Student: The target is the protein with UniProt accession O46895: MGSNKIKNLVQYEIQDFVSLNKMDTKSHDSLNLNVSKKSRYLLHRVLTNQLINNRSGNACTKTRSEVEGGGKKPWKQKGTGNARAGSSNSPLWKGGGVTFGPKPRTFSNKTNKKERLLALTTALYLKSNNTKVINLDNLDFTNLKTRDLVIKCSNLIENYKKDQKILFVAEPTASGLWRYVKNISNVDLIYTTGLDLKKILQAHHIIFTCKALNDVKEVFNEQ

The starting binder is this antibody Fv: VH: EVQLVESGGGLVKPGGSLRLSCAASGFTFDDYFMHWVRQAPGKGLEWVGEIGPSSGWTDYNEKFKSRFTISLDNSKNTLYLQMGSLRAEDTAVYYCARESFTLWDWGPGYYFDSWGQGTTVTVSS VL: DIVMTQSPDSLAVSLGERATISCKASQSVDFSGSSYMNWYQQKPGQPPKLLIYDASNRATGIPARFSGSGSGTDFTLTISSLEPEDFATYYCQQSSDWPYTFGQGTKLEIK

Tutor: Every structure and binding outcome here is computed, not measured.

Student: With each chain numbered sequentially, the first round makes light F31W and light T60I. Light Phe31, in CDR-L1, rests against target Tyr41 and Arg45, while light Thr60, in CDR-L2, has no lasting contact. What happens?

Tutor: The pair scores level with the start, which remains the incumbent. Light Trp31 keeps target Arg45 but trades Tyr41 for His44, and light Ile60 stays uninvolved. The binder shifts and loses contacts elsewhere, perhaps offsetting anything the larger ring offers.

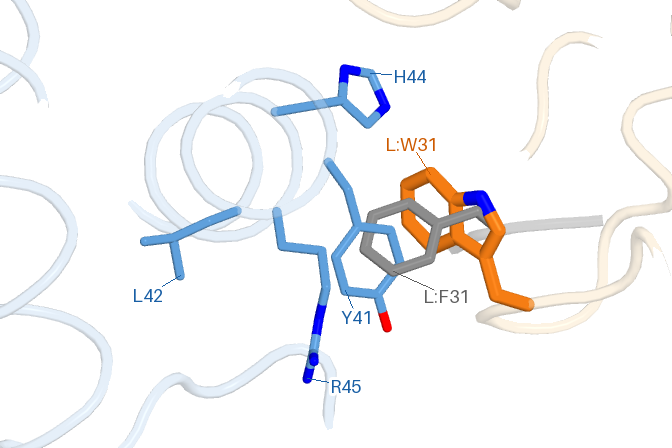
Light F31W, with the old side chain in gray, the new one in orange, and target Tyr41, His44 and Arg45 in blue. These views use one predicted model apiece and draw its polar contacts as dashes; the text follows the consensus of the predictions, so the two can differ.

Student: What about light F31Y with heavy S55L, where the CDR-H2 serine only grazes target Tyr125?

Tutor: That variant is predicted to bind more weakly and is dropped. Its placement is too uncertain to show which mutation is responsible.

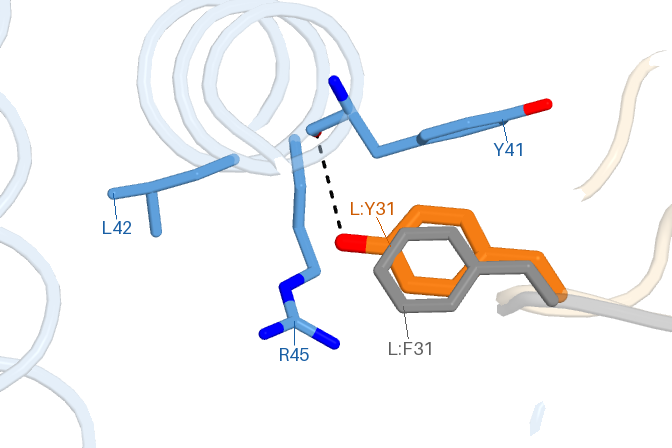
Light F31Y near target Tyr41, Leu42 and Arg45, with the old binder overlaid on the new pose.

Student: Suppose light F31Y comes with heavy G52Y instead. That CDR-H2 glycine has no regular partner on the target.

Tutor: The calculation favors this pair, and it becomes the incumbent. Heavy Tyr52 lies against target Leu126, while light Tyr31 keeps the phenylalanine's contacts and hydrogen-bonds to the backbone of target Tyr41. The pose moves, bringing heavy Trp57 onto target Ile6 and Tyr125, though light Tyr100 loses its hydrogen bond to target Arg40. Covering a hydrophobic leucine plausibly helps, but neither mutation can take sole credit.

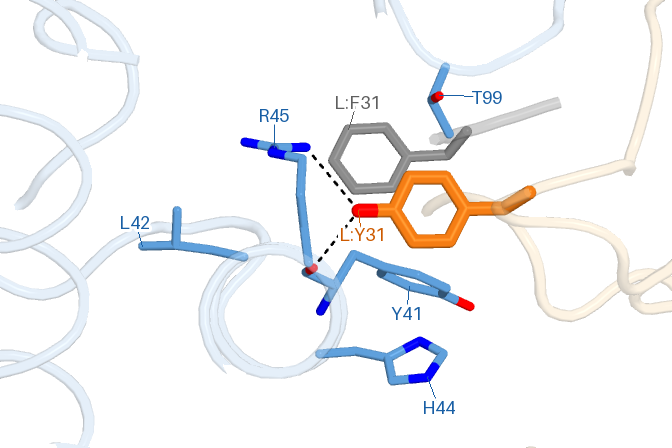
Light F31Y beside target Tyr41, His44 and Arg45.

Student: Next, heavy Y52G takes that ring off target Leu126, and heavy F101S replaces a CDR-H3 ring lying against target Arg40.

Tutor: Together they score far below the incumbent, with no reliable pose. Stripping two aromatic contacts probably leaves the interface poorly filled, though their separate costs are unknown.

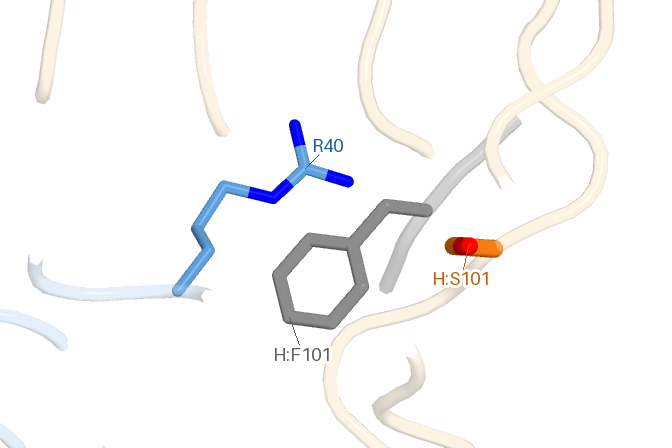
Heavy F101S beside target Arg40.

Student: How does heavy W104M fare? This CDR-H3 tryptophan touches target Gln202, Ala203 and His204, hydrogen-bonding to the histidine and the alanine's backbone.

Tutor: It is predicted to be harmless but brings no gain, so the incumbent stays. Methionine still touches target Gln202 and His204, without those hydrogen bonds. Heavy Tyr110 and light Tyr100 gain hydrogen bonds to target Arg40, which may compensate.

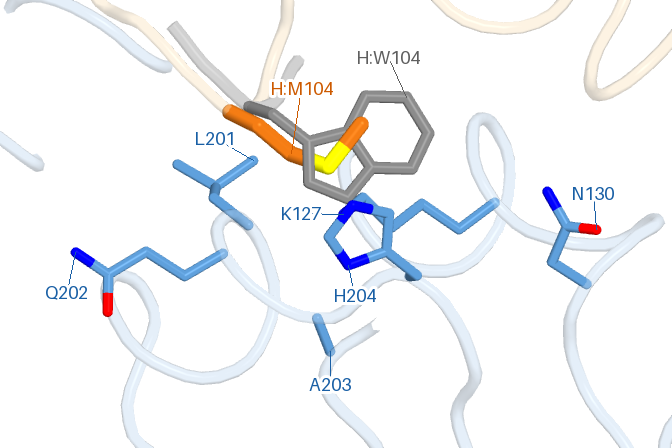
Heavy W104M near target Gln202, Ala203 and His204.

Student: Now heavy Y52G is paired with light W98I. The tyrosine covers target Leu126, and the CDR-L3 tryptophan meets target Lys38, Arg40 and Tyr41.

Tutor: This combination is disfavored by the calculation and set aside. Lost packing is a reasonable guess, but there is no trustworthy structure, and neither mutation is isolated.

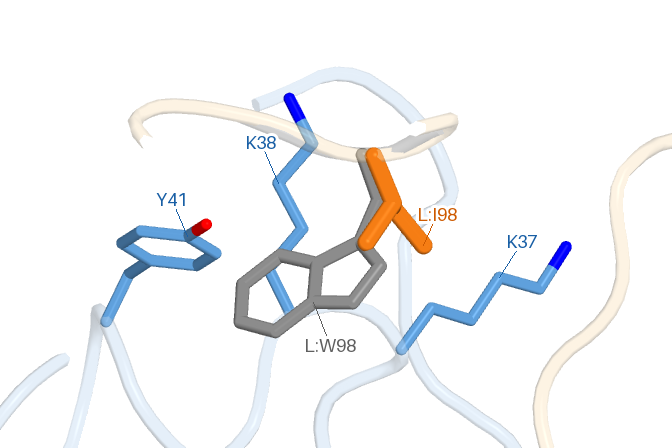
Light W98I near target Lys37, Lys38 and Tyr41, with the old binder overlaid on the new pose.

Student: And heavy Y52G with heavy G109Q, at a CDR-H3 glycine that makes no persistent target contact?

Tutor: The variant is predicted to bind much more weakly, and its contacts cannot be assigned. Glutamine might crowd the loop or disturb a turn that needs glycine. Still, all these pairs containing heavy Y52G lose ground, so the missing tyrosine may be a shared cause.

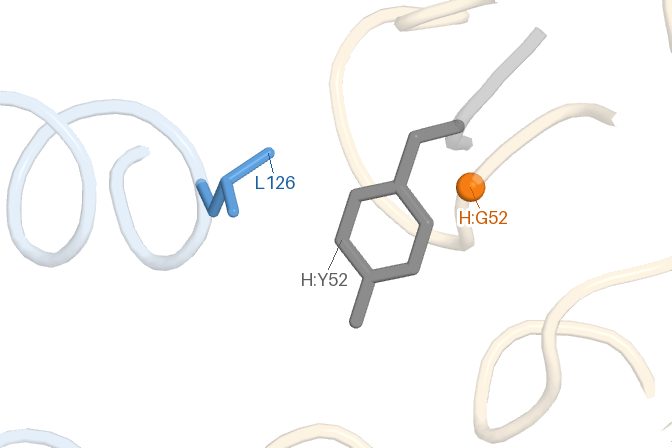
Heavy Y52G beside target Leu126.

Student: What does heavy W104S do, putting a small side chain where tryptophan meets target Gln202, Ala203 and His204?

Tutor: It scores about the same as the incumbent, which is kept. Serine only brushes target Lys127, Leu201 and Gln202. However, the binder resettles, with heavy Asp105 forming a salt bridge to target Lys72 and heavy Trp106 a hydrogen bond to target His44. These may make up for the ring.

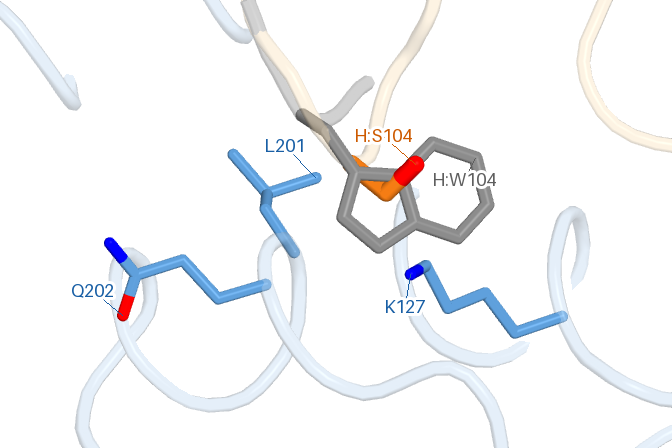
Heavy W104S near target Lys127, Leu201 and Gln202, with the old binder overlaid on the new pose.

Student: And heavy W104Y, replacing the same tryptophan?

Tutor: That design is predicted to bind far more tightly and takes over as incumbent. In an adjusted pose, the tyrosine lies against target Lys127, Gln202, Ala203 and His204. A slimmer ring may fit here better than tryptophan while offering a flat face that methionine and serine lack. The contacts alone do not explain so large a gain.

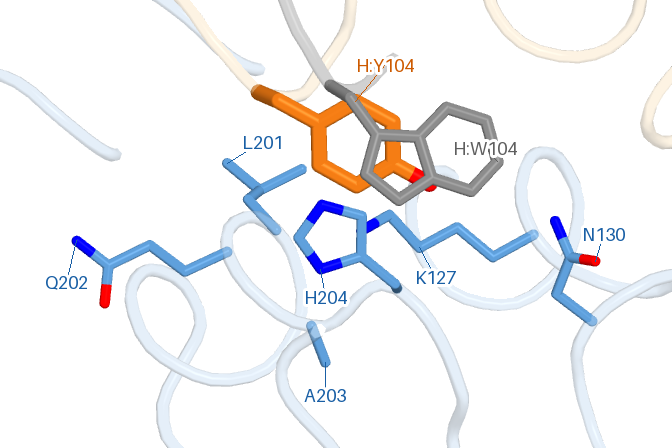
Heavy W104Y among target Lys127, Gln202, Ala203 and His204.

Student: Heavy Glu50, in CDR-H2, forms a salt bridge with target Arg40. What follows from heavy E50Q?

Tutor: Predicted binding is essentially unchanged, and glutamate stays. Glutamine hydrogen-bonds to the same arginine, so a neutral polar partner seems sufficient, perhaps because heavy Glu99 still supplies a negative charge nearby.

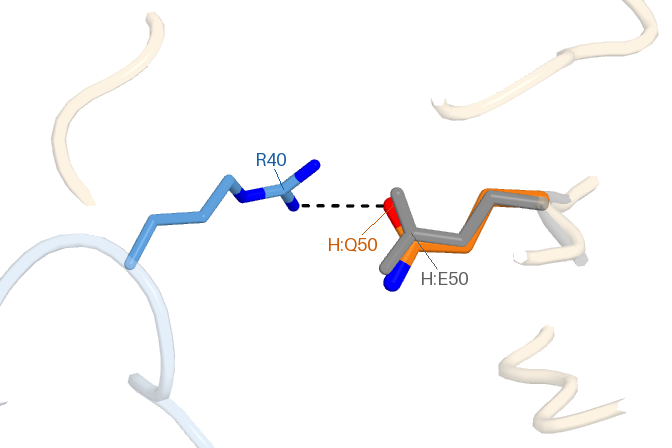
Heavy E50Q beside target Arg40.

Student: Heavy Phe33, in CDR-H1, also leans on target Arg40. How about heavy F33H?

Tutor: The mutation is predicted to be very harmful, leaving no dependable pose. Histidine is smaller and more polar, and may be a poorer surface for the arginine than a six-membered aromatic ring.

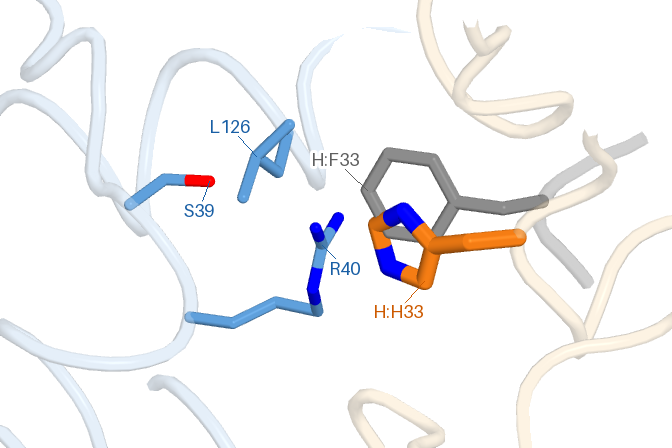
Heavy F33H near target Ser39, Arg40 and Leu126.

Student: And heavy F33Y, at that same phenylalanine?

Tutor: It scores above the incumbent and replaces it. The pose shifts, and the tyrosine keeps the contact with target Arg40 while adding a hydrogen bond to target Ser39. Unlike histidine, it probably gains a polar contact without giving up the ring that suits arginine.

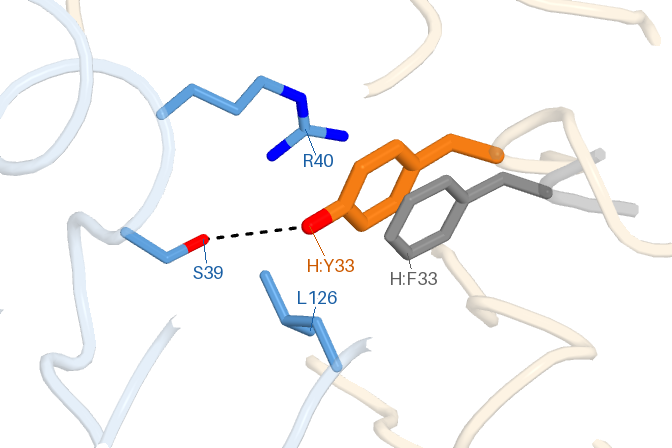
Heavy F33Y near target Ser39, Arg40 and Leu126.

Student: The next round combines heavy W57Q and light W98Q. Heavy Trp57, in CDR-H2, spans target Ile6, Val35, Lys37 and Tyr125, while light Trp98 touches target Lys38, Arg40 and Tyr41.

Tutor: The calculation strongly disfavors the pair, so neither is kept. Heavy Gln57 retains only target Tyr125, and light Gln98 hardly reaches target Arg40. As the binder moves, heavy Tyr33 loses its bond to target Ser39, and heavy Trp106 leaves target Leu43 and His44. One or both tryptophans may hold the binder in position.

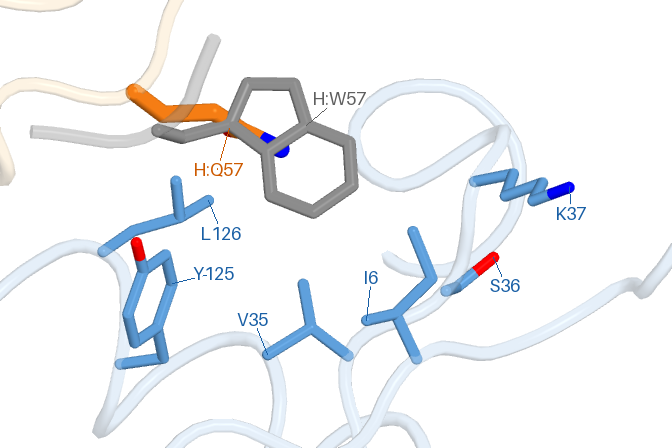
Heavy W57Q near target Ile6, Val35, Lys37 and Tyr125.

Student: What does light W98Q do alone?

Tutor: It is predicted to be slightly helpful and is carried forward. Glutamine just skims target Lys37 and Arg40, and in the altered pose heavy Tyr104 parts from target Lys127, so the contacts do not account for the gain. The result does suggest that the previous loss comes from heavy W57Q, alone or in combination.

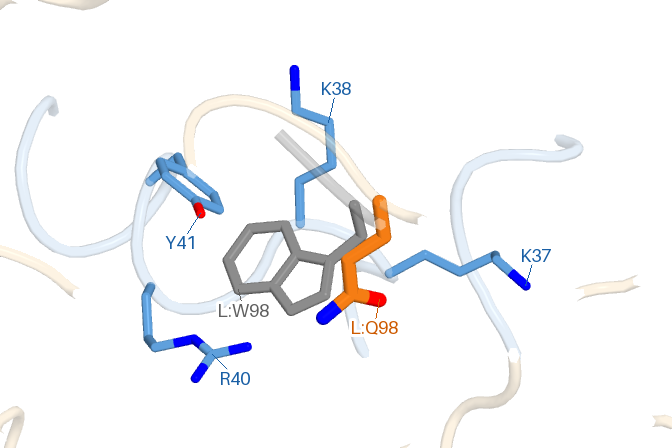
Light W98Q near target Lys37, Lys38, Arg40 and Tyr41.

Student: Which design comes out best overall?

Tutor: The one carrying heavy F33Y, G52Y and W104Y with light F31Y and W98Q, which is predicted to bind far more tightly than the start: VH: EVQLVESGGGLVKPGGSLRLSCAASGFTFDDYYMHWVRQAPGKGLEWVGEIYPSSGWTDYNEKFKSRFTISLDNSKNTLYLQMGSLRAEDTAVYYCARESFTLYDWGPGYYFDSWGQGTTVTVSS VL: DIVMTQSPDSLAVSLGERATISCKASQSVDYSGSSYMNWYQQKPGQPPKLLIYDASNRATGIPARFSGSGSGTDFTLTISSLEPEDFATYYCQQSSDQPYTFGQGTKLEIK

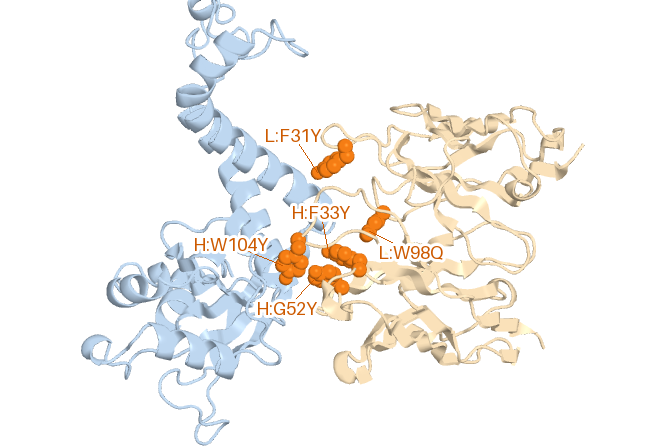
The final complex, with the target in pale blue, the binder in pale orange, and side chains that differ from the start as orange spheres.

Student: So what does this target want from a binder?

Tutor: The predictions favor surrounding target Arg40 with aromatic and acidic side chains: heavy Tyr33, Phe101 and Tyr110 for packing, and heavy Glu50 and Glu99 for salt bridges, although glutamine serves at heavy position 50. Beside it, target Tyr41 is met by light Tyr31 and Tyr36 and the backbone of light Ser95.

They also favor large side chains over the hydrophobic patches. Heavy Trp57 covers target Ile6, Val35 and Tyr125, heavy Tyr52 and Leu103 cover target Leu126, and heavy Trp106 meets target Leu43, His44, Leu47 and Leu201. Several of these positions are never varied, so their roles rest on modelled contacts alone. Heavy position 104 tolerates smaller residues but does best with tyrosine among those tried, and light position 98 needs no ring.

The calculations argue against histidine at heavy position 33 and probably glutamine at heavy position 57. Heavy Y52G, S55L, F101S and G109Q and light W98I also deserve caution, though each is disfavored only as part of a pair.